# A minibinder for the putative ABC transporter ATP-binding protein YbbL

Target, YbbL from Planctomycetia: MSSAPPLLQARHLGRKIPGAQQWLLKDINLQIAGGERLAIIGPTGSGKSVLLRALSMLDPIDAGEILWRGNTITNADVPNFRRQAIYLRQRPAIFEGTVATNLRIAYSLRIRGNLEFQKRRVIDLLIQAGRDENFLDKSAAELSGGEAQITALIRALQCDPTLLMLDEPTASLDPDSATAVEQMVVDWQQADDSRALIWVSHDPAQVLRIATREFALDHGAEKE

Starting binder, 64 residues: DEDEERAEKLMRKLFRQFLREYDDGDIPDFEDDFWDEVVEFFPDVSDEEIRELFMKFWREFFRR

Predicted starting complex, target first:
């Protein structure tokens, strides 16, 4: 093995139900390196979303540690970490206005003030996802769940992350649109060997199409 | 400066949007839900900044 550490690593990660002694996550040991596409699988209630929220530093942990590029993430590191490792919820947030409004938001951040909105790149991504340029003008209030998923995903891709952590990102899409999004994200990862992907899915066929490796959860712990 | 003011203006707009859509009077759930949305739109804003802005906006909208 070479000298490079994994991109993200959880060591003995544990999280309790707030105010209780019961564990939502129990002794999770997981790592992901550049070039990997990891599927997290398991039944409803097994802790898949809880795990993603912990790995993204959105929720606190009660045991263990999370390392980014070999270093434990401190509170001071969180903004820089989140710039590189983006988590998308199954029901993403949508800002009022248009789809275009939502895609331009990334360029209003202080830390990203030198980034330029690349309309042609966005249109190419929309076409890959089975939409056209007219989608940019669509009212945010009229987006379907699947259209919201596409909007949030393209918003995230514009930020040029190193790691994407996606919670059932195609669950609201028809099969053709889901396949298009799968290919878009796989192409994104494969364009740069330093990139990695974590994808929560309950669909075994989807997992076979996209993942290089699986991590199975059951009752908050790794299965097998 | 201008980037900070623009980001704060957008977060205030998000807070206002969230208030219009939220119909639960439980303040702890409101803050947690707003937190998730802020992180999704502004992933590189620190947790301390989010907390300070939440309290600032809360005072602005519920005092006047």

The target site combined an exposed loop, P92 to E96, with nonpolar I105 and L109 and several arginines, including R53, R82, R89, R110 and R155. The binder's first helix lay against target F95, while its acidic second helix met target A93 and nearby arginines.

All structures and binding changes described here were predicted by computation, and none was measured. Each mutant was made from, and compared with, the incumbent, the best design so far. Substitutions always refer to the binder.

## 1. Q17V

With Q17V, the modelled interface deteriorated sharply. Glutamine had hydrogen-bonded to the backbone of target I94 and E96 and rested against F95; the mutant had no reliable placement. Valine cannot form those side-chain bonds, and its branched shape suits helices poorly, which may have contributed.

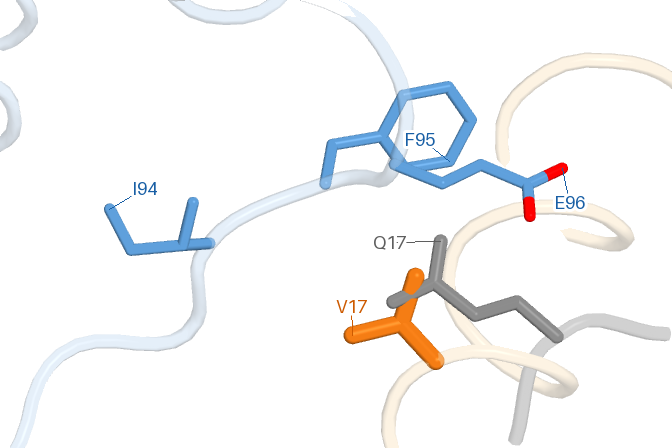
Q17V beside target I94, F95 and E96, with the old side chain gray, the new one orange and target residues blue. Here and below, any dashes link polar atoms that lie close in one sampled model; only those that persist from model to model count as bonds in the text.

## 2. D36F/F42Y/S46L

D36F/F42Y/S46L was far less likely to bind, by the model, and gave no convincing complex. It removed a salt bridge to target R53, added a hydroxyl to the ring touching target L109, and enlarged a serine that grazed target P79. The substitutions' separate effects were unresolved.

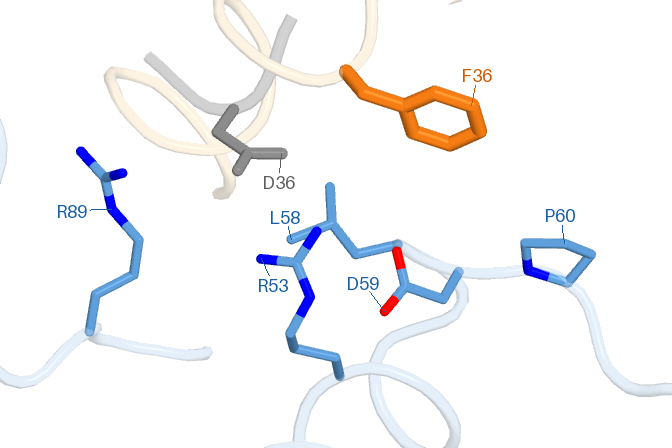
D36F, laid onto the earlier design's pose, near target R53, L58 and R89.

## 3. Q17K

Q17K left the score about level and was not retained. Lysine held no steady contact, and binder R20 lost its salt bridge to target E96, but binder L10, E37 and F42 gained packing against target F95, R89 and I105, respectively. The glutamine's hydrogen bonds thus seemed replaceable, suggesting that valine had suffered from more than their loss.

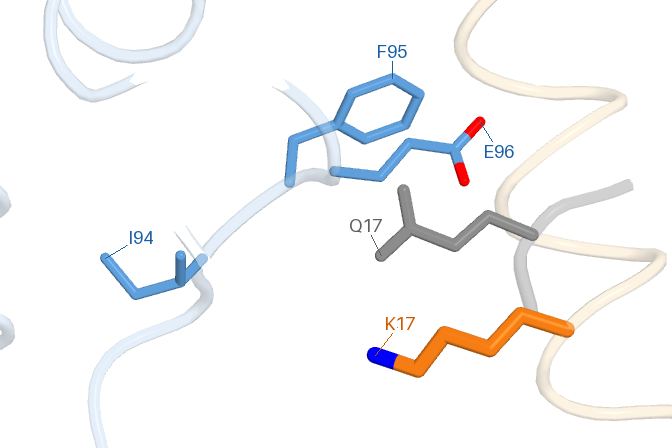
Q17K beside target I94, F95 and E96.

## 4. E40R

E40R was greatly inferior by the score. Glutamate had paired with target R89 and R155 and hydrogen-bonded to the A93 backbone. The mutant could not be placed confidently, probably because it brought a positive charge among those arginines.

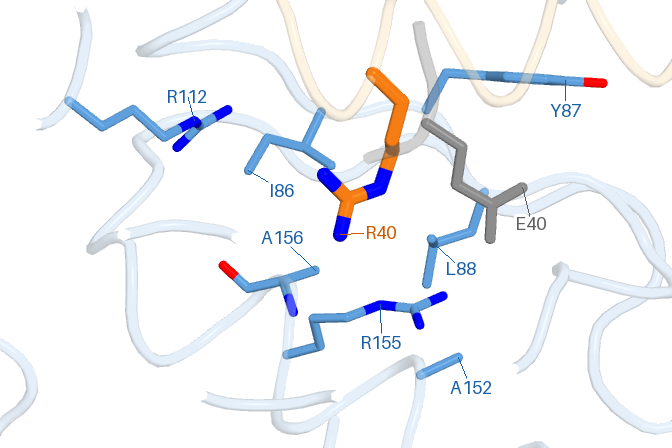
E40R with target L88, A152 and R155.

## 5. F41L

F41L improved the modelled interface and became the incumbent. Leucine kept phenylalanine's contacts with target A93, F95 and R155, but not I94 and I105. Elsewhere, binder L10 reached target F95 and binder D44 reached target R83, while binder E40 lost its salt bridge to target R89. A smaller, still hydrophobic side chain may have let the helices settle more favorably.

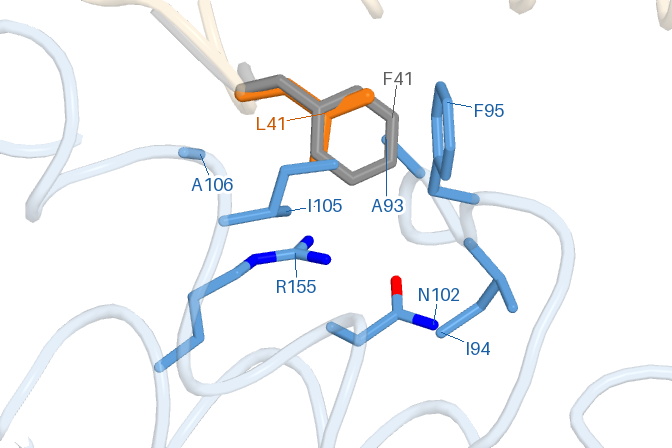
F41L among target A93, F95, I105 and R155.

## 6. L41N

By the model, L41N made binding far less likely. Leucine's packing against target A93, F95 and R155 gave way to an uncertain arrangement. Asparagine is similar in size, so the likely problem was a polar amide in largely nonpolar surroundings.

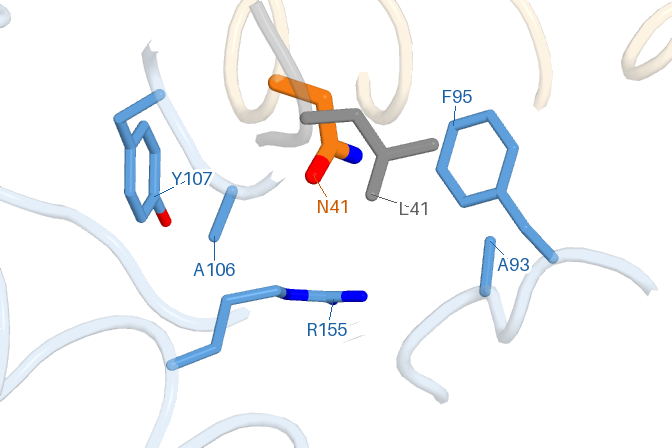
L41N near target A93, F95 and R155.

## 7. K13R/Q17R/P43A

The modelled interface deteriorated severely with K13R/Q17R/P43A, leaving no dependable pose. In the incumbent, K13 had touched target F95, Q17 had bonded to the target loop's backbone, and P43 had leaned on target R82. Crowding at the target loop or loss of proline's rigidity were plausible causes, but neither was isolated.

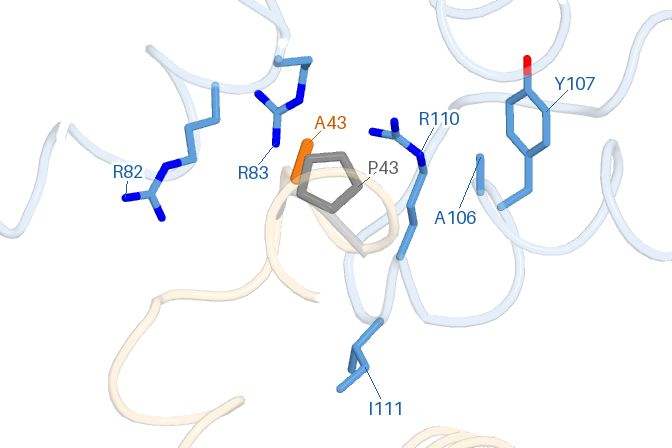
P43A with target R82 and R83.

## 8. A7E/E40I/L41V

A7E/E40I/L41V proved inferior by the score. Binder E7 gained a salt bridge and backbone hydrogen bond with target R110. However, binder I40 traded glutamate's bonds to target A93 and R155 for packing against Y87 and R89, and binder V41 retained only target F95. Those central losses apparently outweighed the gains, even though binder E37 took over the bond to target A93.

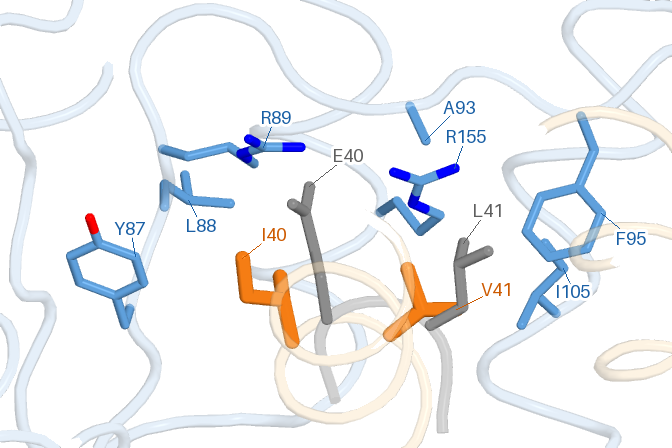
E40I/L41V among target Y87, R89, A93, F95 and R155.

## 9. L10N/E40R/D44E

L10N/E40R/D44E was much less likely to bind, by the model, which found no clear binding mode. The charge reversal at binder position 40 had already been damaging alone. Any further cost from altering L10, which touched target F95 and L109, or D44, which paired with target R83, could not be distinguished.

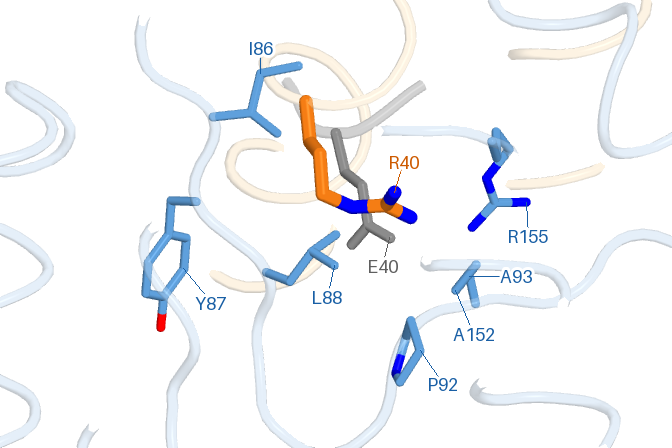
E40R near target L88, P92, A93 and R155.

## 10. R6I/E31Q/E37Q

R6I/E31Q/E37Q made little difference to the score, and the incumbent stayed. Binder I6 packed against target L109, which arginine had only brushed, while binder Q37 kept target A93 but lost the salt bridge to R89. Binder position 31 made no lasting contact either way. The changes may have cancelled, or each mattered little.

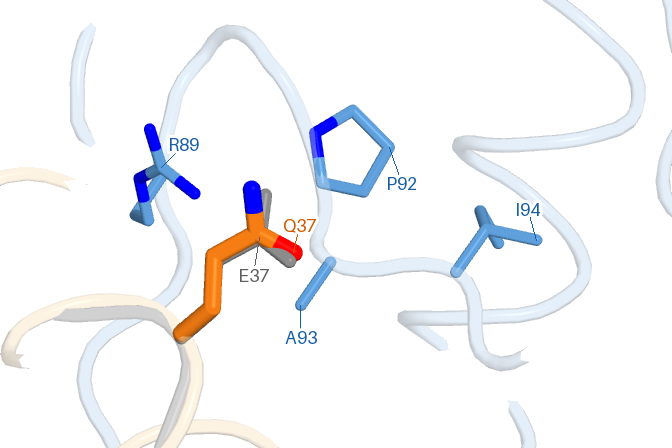
E37Q beside target R89, P92 and A93.

## 11. D3Y/D47E/E49Q

By the score, D3Y/D47E/E49Q was far inferior, and its placement was unreliable. Binder D3 had skirted target L109 and R110, while binder D47 and E49 had paired with target R82 and R110, respectively. Removing negative charge near this basic surface may have hurt, as might the added bulk.

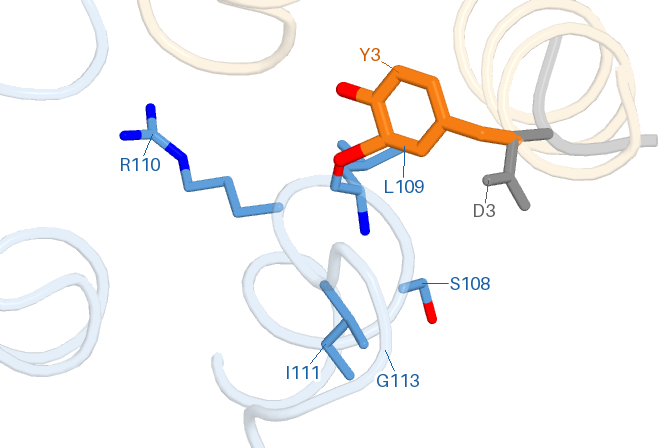
D3Y near target L109, R110 and G113.

## 12. E2T/K13R/D44G

E2T/K13R/D44G was more likely to bind, by the model, and all three substitutions were carried forward. Binder R13 preserved lysine's packing against target F95 and added a salt bridge to E96. Binder G44 gave up aspartate's bridge to target R83, and binder position 2 remained without steady contact. The new ion pair was a plausible contributor, though glycine might also have relaxed the binder's loop.

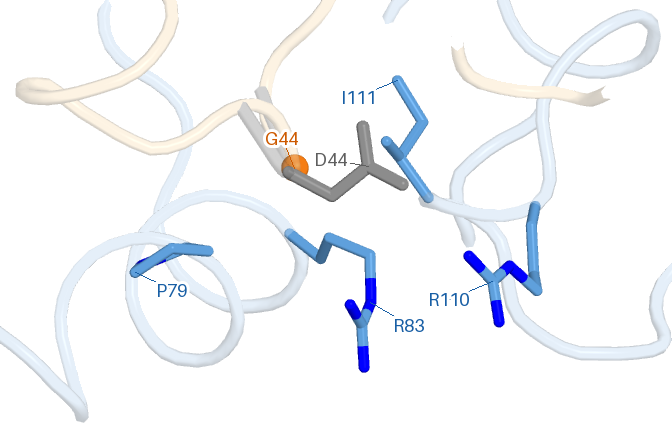
D44G with target P79 and R83.

## 13. R6I/A7L/D33E

The modelled interface improved with R6I/A7L/D33E, which became the incumbent. Binder I6 exchanged arginine's hydrogen bond to the target S108 backbone for packing against S108 and L109, and binder L7 offered target L109 a larger nonpolar partner. Binder E33 formed a salt bridge with target R89, which the shorter aspartate had scarcely reached. Either packing or charge pairing could have supplied the gain.

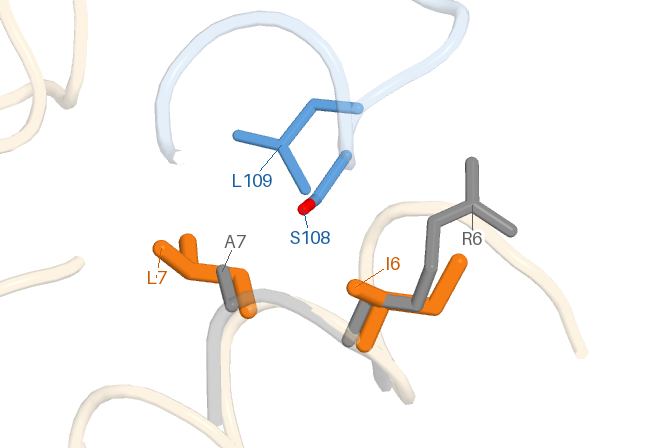
R6I/A7L beside target S108 and L109.

## 14. R13M/L14D/E33K

R13M/L14D/E33K caused a steep deterioration of the modelled interface, and no credible pose remained. It removed the charges that paired with target E96 and R89, and put a carboxylate where leucine had covered target F95. Each change was chemically unfavorable, but none was tested alone.

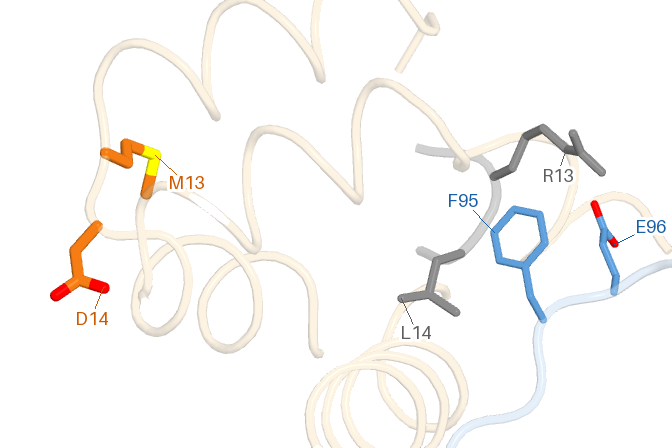
R13M/L14D, superimposed on the earlier design's pose, with target F95 and E96.

## 15. L14M/Q17D/L41E

L14M/Q17D/L41E was far inferior by the score and lacked a trustworthy placement. All three original side chains had touched target F95. Burying acids beside that ring and near target E96 was probably costly, consistent with L41N, although the blame could not be apportioned.

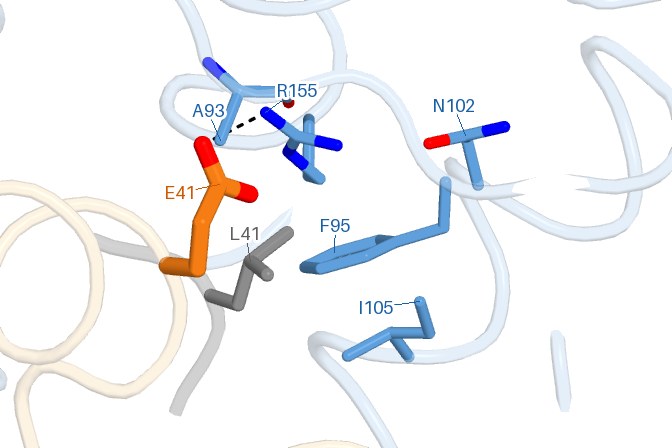
L41E among target A93, F95, I105 and R155.

## 16. D3E/E31Q/R63A

D3E/E31Q/R63A was about as likely to bind as the incumbent, by the model, and was not kept. Binder E3 still touched target R110 and I111 and bonded to the I111 backbone, but lost the L109 contact and R110 backbone bond. The other two positions had no steady target partner before or after.

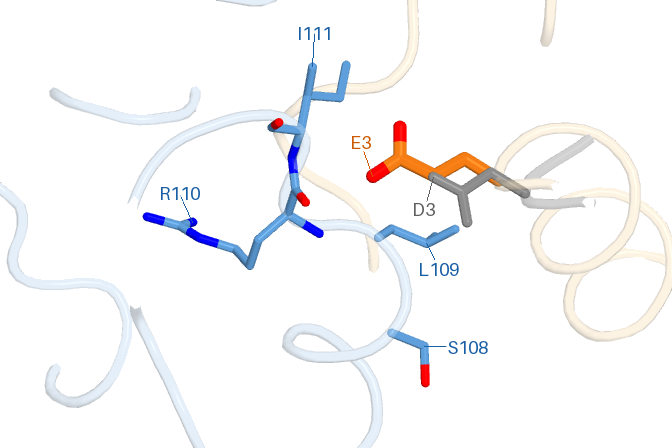
D3E beside target L109, R110 and I111.

## 17. E37Q

With E37Q the score was essentially unchanged, and the incumbent stood. Glutamine stayed against target A93 but lost the salt bridge to R89. Binder E40 picked up that bridge, which may have compensated.

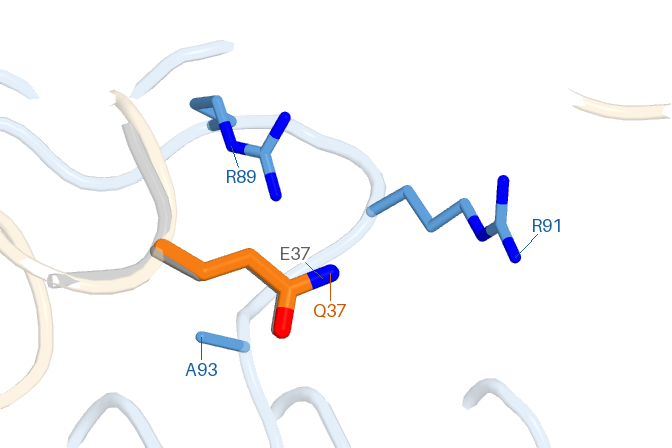
E37Q near target R89, R91 and A93.

## The resulting design and the target's preferences

The best design was mutant 13, which carried E2T/R6I/A7L/K13R/D33E/F41L/D44G. It was far superior to the start by the score, with a confidently predicted interface.

Final sequence: DTDEEILEKLMRRLFRQFLREYDDGDIPDFEDEFWDEVVELFPGVSDEEIRELFMKFWREFFRR

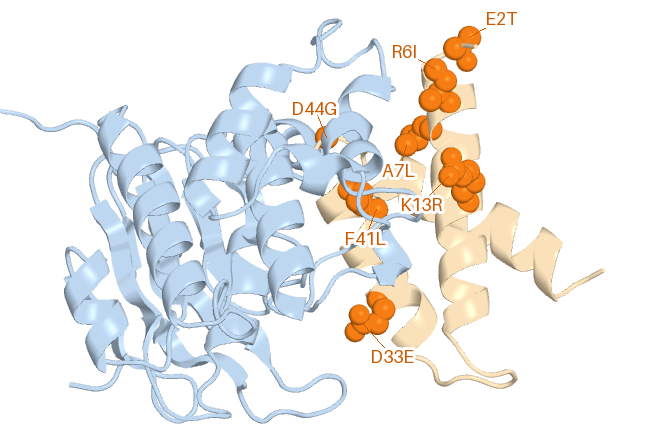
The final complex, with the target pale blue, the binder pale orange and side chains that differ from the start as orange spheres.

The predictions favored hydrophobic cover for target F95, supplied by binder L10, L14 and L41. The clearest evidence came from binder position 41, where leucine surpassed phenylalanine and asparagine fared very poorly. Binder I6 and L7 extended the nonpolar face to target L109, although their benefit was seen only together with D33E.

Around this core, the predictions favored complementary charge: binder E40 against target R155, binder E33 and D36 against target R89, binder D47 against target R82, and binder R13 and R20 against target E96. Binder D3 and Q17 bonded to exposed target backbone. Some latitude existed, since binder position 3 accepted glutamate, 17 lysine and 37 glutamine.

The substitutions most clearly to avoid were Q17V, E40R and L41N, each strongly disfavored alone. Combined mutants also cautioned, less conclusively, against placing acids on target F95 or stripping them from positions facing the target's arginines.